Substitutions in a minibinder against a DsrE family protein

Target, a DsrE family protein: MRIGFLLSKSPHSLAGSRTFYHLALGALDLGHEVHAFCRGDGIYQALKGQQFPQNEAPNGSPASWWAALMARGVRVTVNELCAEVRGLGDAEFFLDGVRLGDANHLSELAADCDKVVCL

Starting minibinder: GPPVTGYRLPEAGLTIVEDPERVIVVTRLRDFEDPSKEKIVIGPELEDALEVLEALGVPLDELEEVEIPPEEVPAATQDPLAERLAAEQRAAN

The two are predicted to dock like this:
């Protein structure tokens, strides 16, 4: 099946990139397709250069986790307007393979996915 | 178990169930007699789920808050992904 993720929270909030990584990886391990749409503060989850604090970085960074997910076929879109108002309105700010998109891409994700998880 | 507070929009086959750890939206915009065609939206808060429903064109101002009898709670509230999300939230605390 197809599982969509709407990522609205900062990678450093309670849900964080770690929760997304665990759930997305689990879905991939079960053979599902995974799509992600980032909006609001969730766009920072797809930003280059994100780091964990030294005391929490034994196994990599948010960027390395996202790179691993995308290598397994996770499709990622960042809301362009949300990026622009934050001064990040260029695809070069985001991980390689991330696309900029709009509200139509969110509507397509919601319509096309069998399940949508909001984080 | 006891009845749960939720929301319904019968014309869209929509049921929203809230519990302390997550919000689960079940809709039968697809054929409701085939459970594999249900759309499930899962989130920690109602507001997040409502955003997805708005993107699907659901008229949010027509939702009605109701008490849902236990026998009418959708089976999708036991979805493995919803249970996994709840477990991740507990571990984060």
């Amino acid at each position: 099946m197809r599982i969509g993720f709407l990522l609205s929270k900062s990678p450093h909030s309670l849900a964080g990139s770690r929760t997304f990584y665990h759930l997305a990886l689990g879905a991939l391990d079960l053979g599902h397709e995974v799509h992600a749409f980032c909006r609001g503060d969730g766009i920072y989850q797809a930003l280059k250069g994100q780091q964990f604090p030294q005391n929490e970085a034994p196994n990599g960074s948010p960027a390395s986790w996202w790179a691993a997910l995308m290598a397994r076929g996770v499709r990622v879109t960042v809301n362009e307007l949300c990026a622009e108002v934050r001064g990040l309105g260029d695809a070069e700010f985001f991980l390689d393979g991330v696309r900029l998109g709009d509200a139509n891409h969110l509507s397509e994700l919601a319509a096309d996915c069998d399940k949508v998880v909001c984080l | 178990g006891p009845p749960v507070t939720g929301y319904r929009l019968p014309e869209a086959g929509l049921t929203i169930v809230e519990d302390p750890e997550r919000v689960i939206v079940v809709t039968r915009l697809r054929d409701f007699e085939d459970p594999s065609k249900e759309k499930i939206v899962i989130g920690p808060e109602l507001e997040d789920a409502l955003e997805v429903l708005e993107a699907l064109g659901v008229p949010l101002d027509e939702l009605e808050e109701v008490e849902i009898p236990p026998e009418e709670v959708p089976a999708a509230t036991q979805d493995p992904l919803a249970e996994r999300l709840a477990a991740e939230q507990r571990a984060a605390n």

All structures and binding outcomes described here are computed predictions, not measurements.

Variant 1. After K39R/D79Y, the predicted affinity for the target is far lower. In the starting design, binder Lys39 lies on the interface strand and hydrogen-bonds to the target backbone at Ala110, Ala111 and Cys113, while binder Asp79, in a loop, forms a salt bridge with target Lys115. Arginine keeps the positive charge in a larger group, and tyrosine removes the negative one. The variant cannot be placed on the target with confidence, and either substitution could be responsible.

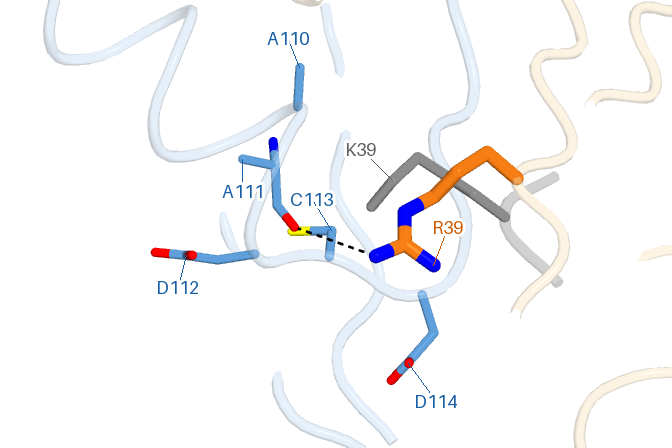
K39R beside target residues Ala110 to Asp114, with the old side chain in gray, the new one in orange and the target's residues in blue. Dashes in these pictures mark polar contacts in a single prediction; the description keeps to bonds found in a majority of the models.

Variant 2. The E38F/D79I variant is expected to bind far more weakly than the starting design. Binder Glu38 only grazes target Asp114, so it has little direct contact to lose, whereas isoleucine at 79 cannot pair with the charge of target Lys115. No reliable bound arrangement emerges. The loss of the salt bridge is a plausible cause, although this pair does not isolate it.

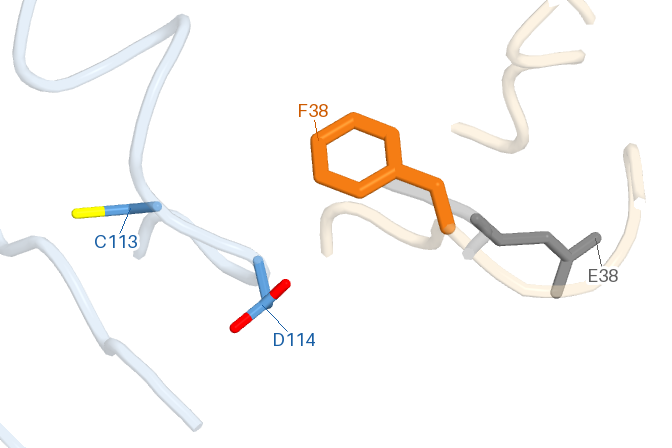
E38F near target Cys113 and Asp114, with the variant laid onto the earlier design's pose.

Variant 3. This variant carries K39W and is predicted to bind about as strongly as the starting design. Binder Trp39 retains the hydrogen bonds to the target backbone at Ala110 and Cys113, loses the one to Ala111, and rests against Ala110, Asp114 and Val116. Elsewhere, binder Arg84 leaves target Leu23. The new packing may offset these losses, and a positive charge at 39 appears dispensable. The substitution is not kept.

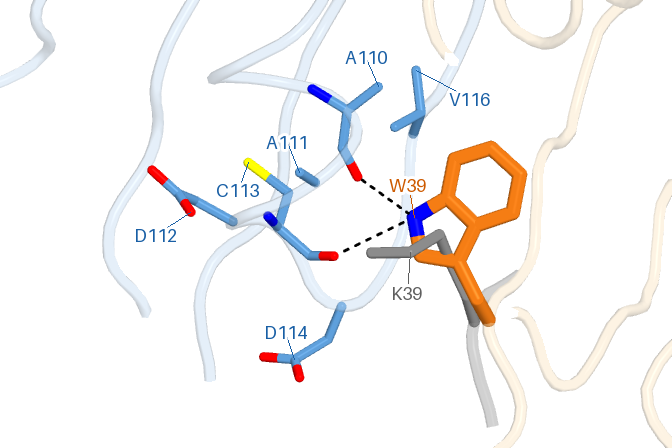
K39W beside target residues Ala110 to Asp114 and Val116.

Variant 4. With V52A, the computed affinity drops sharply. Binder Val52, on the first helix, sits against target Val116, but the smaller alanine touches Cys118 instead. Binder Ile40 loses its backbone hydrogen bond with target Asp114, Val41 loses its contact with target Val116, and Asp48 no longer lies against target Cys118. New contacts, from binder Ala55, Leu56 and Arg84 to target Arg39, Leu106 and His22 respectively, do not compensate. Valine's branched, nonpolar bulk probably spaces the helix so that the neighboring strand can pair fully with the target.

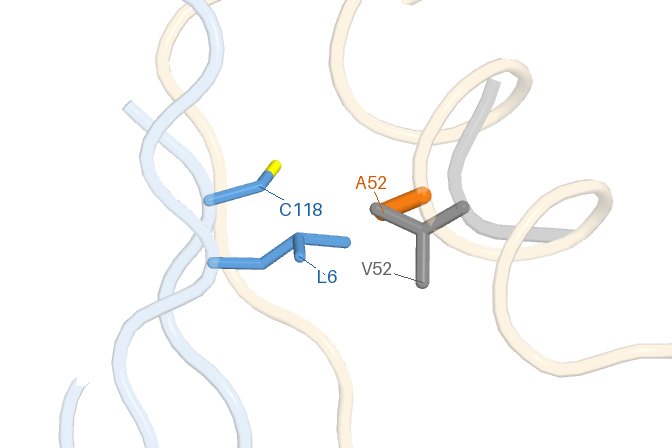
V52A with target Leu6 and Cys118, the old binder laid onto the new pose.

Variant 5. The I42L/V52T variant is expected to show much weaker binding than the starting design. Binder Ile42 normally shares backbone hydrogen bonds with target Val116 and Cys118, joining the strands of the two proteins. The variant docks differently, with Leu42 against target Val117 and Thr52 against target Lys115 in place of Val116. Leucine favors strands less than isoleucine does, and threonine puts a hydroxyl into a nonpolar contact. Both changes look conservative, yet either might unsettle the pairing.

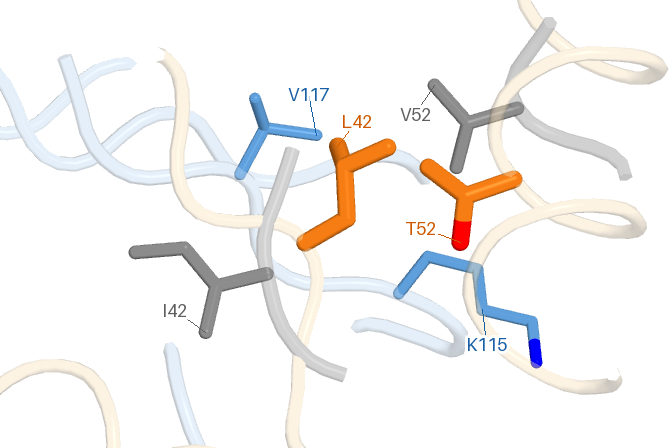
V52T and I42L with target Lys115 and Val117, the old binder laid onto the new pose.

Variant 6. The substitutions here are E38N/D48F, and the binder is predicted to bind more weakly than the starting design. Binder Asn38, like the glutamate before it, hardly reaches target Asp114. On the first helix, binder Phe48 lies against target Ser8, Lys9 and Cys118 but gives up the salt bridge that Asp48 makes with Lys9. Binder Lys39 gains packing on target Ala110, while Val41 loses target Val116. The likeliest reading is that an aromatic ring does not make up for the charge pair, though E38N may also contribute.

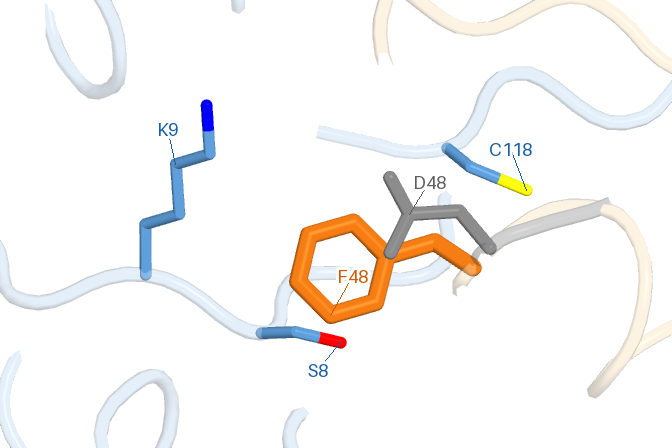
D48F with target Ser8, Lys9 and Cys118.

Variant 7. After D79Y alone, the modelled affinity is far lower. The carboxylate that pairs with target Lys115 gives way to a bulky neutral ring, and the complex has no well-defined arrangement. This substitution is enough to account for the result of variant 1, which leaves the effect of K39R unknown.

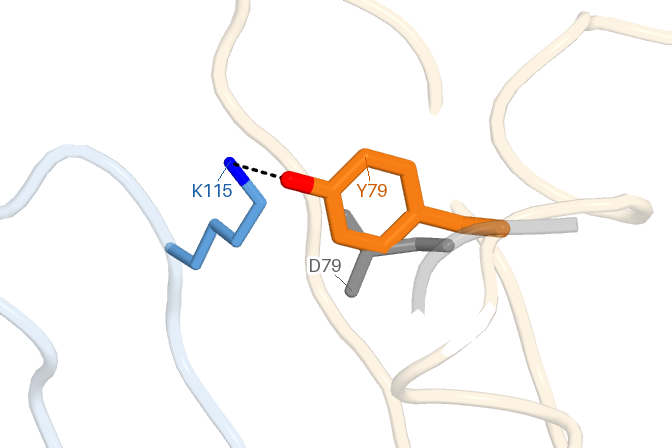
D79Y beside target Lys115.

Variant 8. The D79Q variant is predicted to show far weaker binding than the starting design. Binder Gln79 still reaches target Lys115, but with a neutral hydrogen bond in place of the salt bridge. Polarity alone therefore seems insufficient. The site probably needs the negative charge, and perhaps also the shorter reach of aspartate.

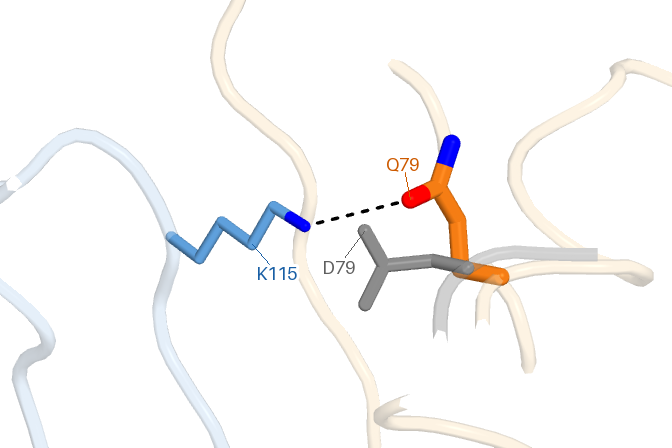
D79Q beside target Lys115.

Variant 9. This variant carries D79I and is predicted to bind much more weakly than the starting design. Isoleucine offers target Lys115 neither a charge nor a side-chain hydrogen bond, and the binder's placement is uncertain. That suffices to explain variant 2 without implicating E38F. Aromatic, amide and aliphatic replacements all fare poorly at 79, which points to the carboxylate they all lack.

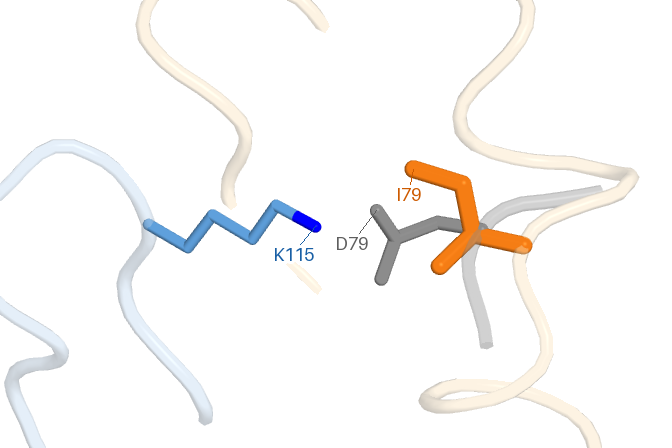
D79I beside target Lys115.

Variant 10. With G43M/A55T, the predicted affinity falls steeply. Binder Gly43 follows the paired stretch of strand and just brushes target Cys118. Binder Ala55, on the first helix, fits against target Leu106 and makes a backbone hydrogen bond to Ser107. Both substitutions add bulk where the chains approach each other, and threonine is also less suited to a helix. Crowding is a reasonable guess, but there is no trustworthy model of the complex to show it at either site.

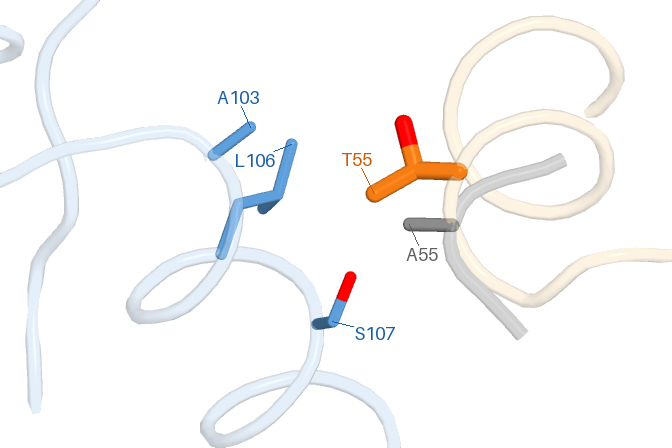
A55T near target Ala103, Leu106 and Ser107, with the variant laid onto the earlier design's pose.

Variant 11. The E45D/Q89L variant is expected to show stronger binding than the starting design. In the loop after the strand, binder Glu45 scarcely contacts target Lys9, whereas the shorter Asp45 forms a salt bridge with it. On the third helix, binder Leu89 settles against target Ala15, which glutamine only skims. Binder Glu51 and Ala55 gain packing on target Leu106 and Ser107, while Val41 and Arg84 lose target Val116 and Leu23. A better-placed charge and a nonpolar contact could each help, and their shares cannot be separated. Both substitutions are carried forward in the best design so far.

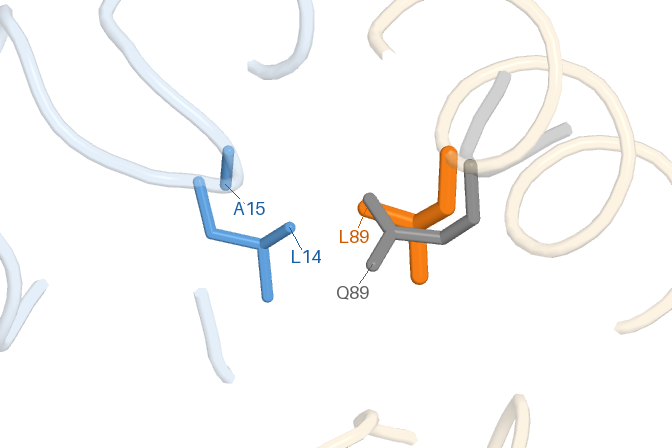
Q89L with target Leu14 and Ala15.

Variant 12. Here the substitution is E71D, and the binder is predicted to bind about as strongly as the best design so far. Binder position 71 is on the second helix and makes no lasting contact with the target as either residue. Shortening an acidic side chain away from the interface apparently matters little, and Glu71 stays.

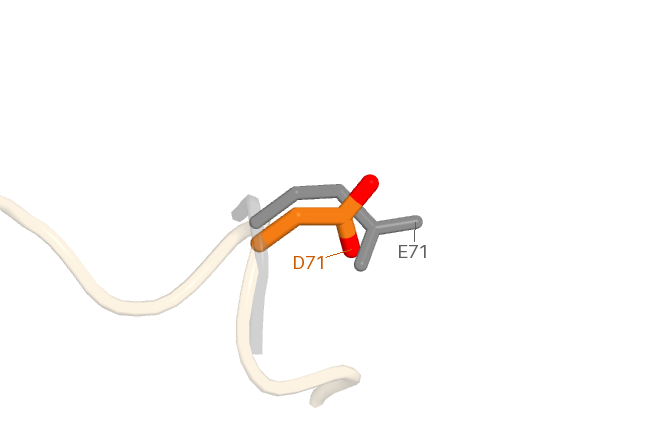
E71D, with no target residue close enough to be drawn.

Variant 13. After V23G, the computed affinity is higher than that of the best design so far. Binder position 23, on the third strand, has no stable contact with the target before or after. Elsewhere, binder Val41 regains target Val116, while Val52 and Ala55 lose packing on target Leu6 and Ser107. These shifts do not explain the gain, which may come indirectly through the binder's own fold. V23G joins E45D/Q89L in the best design so far.

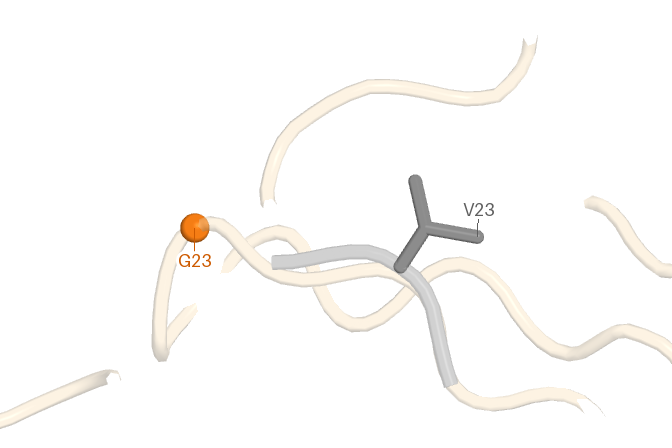
V23G, with the old binder laid onto the new pose and no target residue close enough to be drawn.

Variant 14. The E88D variant is expected to show binding on par with the best design so far. Binder Glu88, on the third helix, lies across target Thr19, His22 and Leu23 and hydrogen-bonds to His22. Aspartate preserves these contacts and adds a hydrogen bond to Thr19. Binder Leu89 also returns to target Ala15, a contact that comes and goes between designs. The additions bring no clear predicted benefit, so Glu88 is retained.

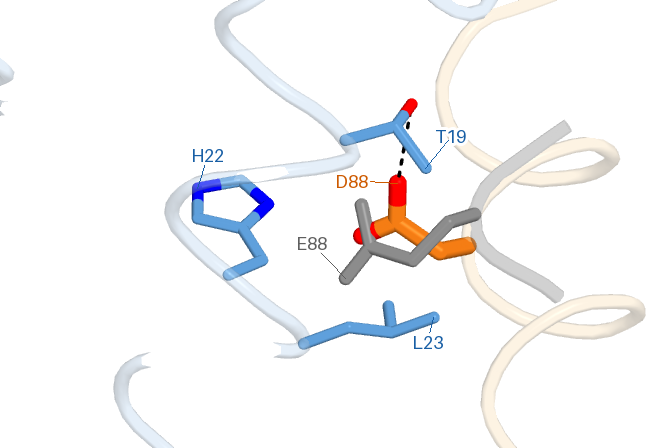
E88D with target Thr19, His22 and Leu23.

Variant 15. This variant carries P44N/A55D and is predicted to bind more weakly than the best design so far. Binder Pro44 makes only glancing contact with target Cys118, and Asn44 gains a hydrogen bond to target Lys9. Binder Asp55 stays against target Leu106 but loses the backbone hydrogen bond to Ser107. Binder Lys39 and Val52 also lose packing on target Ala111 and Val116. A larger, charged residue beside a leucine may be costly, as may the loss of proline's rigidity, and the pair does not distinguish these causes.

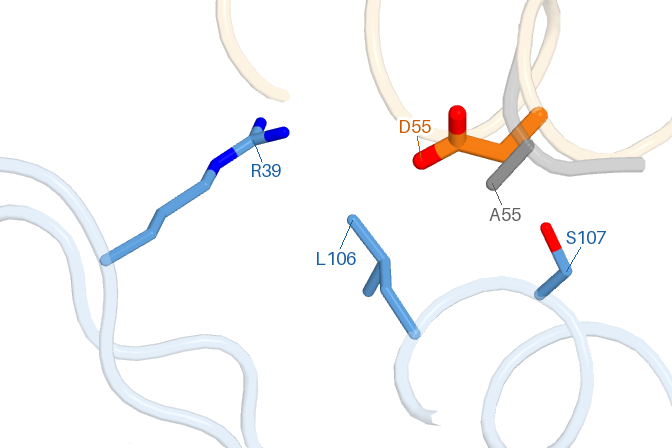
A55D with target Arg39, Leu106 and Ser107.

Variant 16. With E88Q, the predicted affinity is essentially unchanged from the best design so far. Binder Gln88 covers target Thr19, His22 and Leu23 as glutamate does, but lacks the hydrogen bond to His22. Together with E88D, this suggests that neither the charge nor the hydrogen bonding at 88 is decisive, in contrast to position 79. Glu88 again stays.

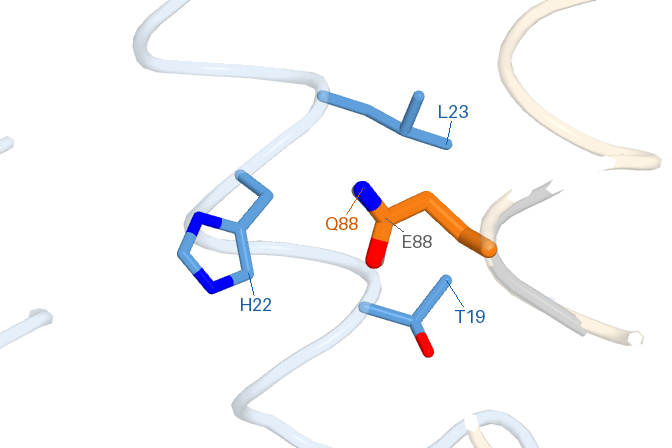
E88Q with target Thr19, His22 and Leu23.

Variant 17. The K39F/D79Y variant is expected to bind far more weakly than the best design so far. Binder Phe39 rests on target Ala110 and Val116 without lysine's hydrogen bonds to the target backbone, and Tyr79 no longer holds target Lys115. The binder shifts, costing Glu51 its packing on target Arg39, Ala55 its hydrogen bond to target Ser107, and Leu56 its contact with target Ala111. D79Y is already very damaging alone in the starting design, so this result says little about phenylalanine at 39.

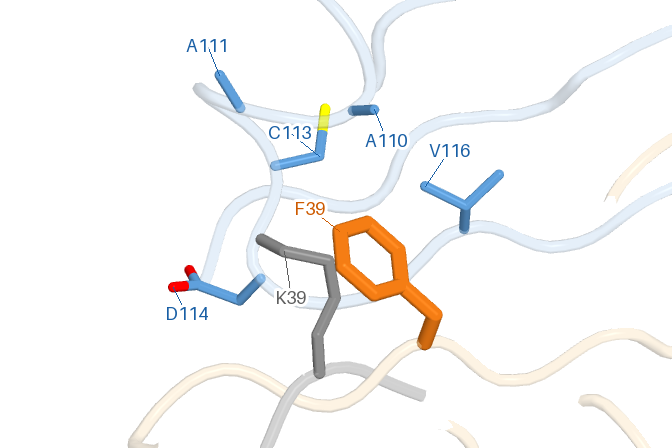
K39F with target Ala110, Ala111, Cys113, Asp114 and Val116.

The best design overall is variant 13, which carries V23G/E45D/Q89L. It has a confidently modelled interface and is predicted to bind far more strongly than the starting design.

Final minibinder: GPPVTGYRLPEAGLTIVEDPERGIVVTRLRDFEDPSKEKIVIGPDLEDALEVLEALGVPLDELEEVEIPPEEVPAATQDPLAERLAAELRAAN

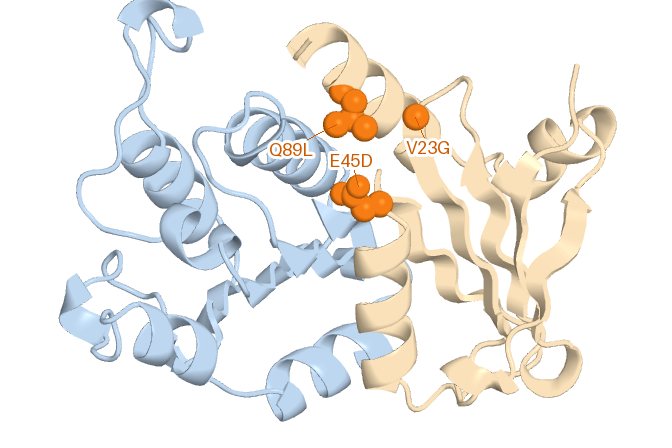
The whole final complex, with the target in pale blue, the binder in pale orange and the side chains that differ from the start as orange spheres.

Against this target, the predictions favor a binder strand, Ile40 to Ile42, that pairs backbone to backbone with target Asp114, Val116 and Cys118. Beside it, they favor a nonpolar face on the first helix, with Val52 on target Val116, a small Ala55 against target Leu106, and Leu56 on target Ala110 and Ala111. Binder position 39 accepts lysine or tryptophan, both of which hydrogen-bond to the target backbone.

The predictions also favor acidic side chains facing the target's basic ones. The evidence is clearest for binder Asp79 with target Lys115. Binder Asp45 and Asp48 with target Lys9 are supported only by paired substitutions, and binder Glu51 with target Arg39 is untested. On the binder's third helix, Leu81 covers target Lys115 and Val117, Leu85 covers Leu23, and Ala92 covers Leu14 and Ala15, while position 88 accepts glutamate, aspartate or glutamine. Binder Glu33 lies near the like charge of target Asp112, with unknown effect.

Above all, the predictions argue against a neutral residue at binder position 79 and against shrinking Val52. Less certainly, they disfavor a polar residue at 52, leucine at 42, an aromatic ring at 48 and added bulk at 43 or 55. New contacts elsewhere do not rescue the variants that lose the Lys115 salt bridge or disturb the strand pairing.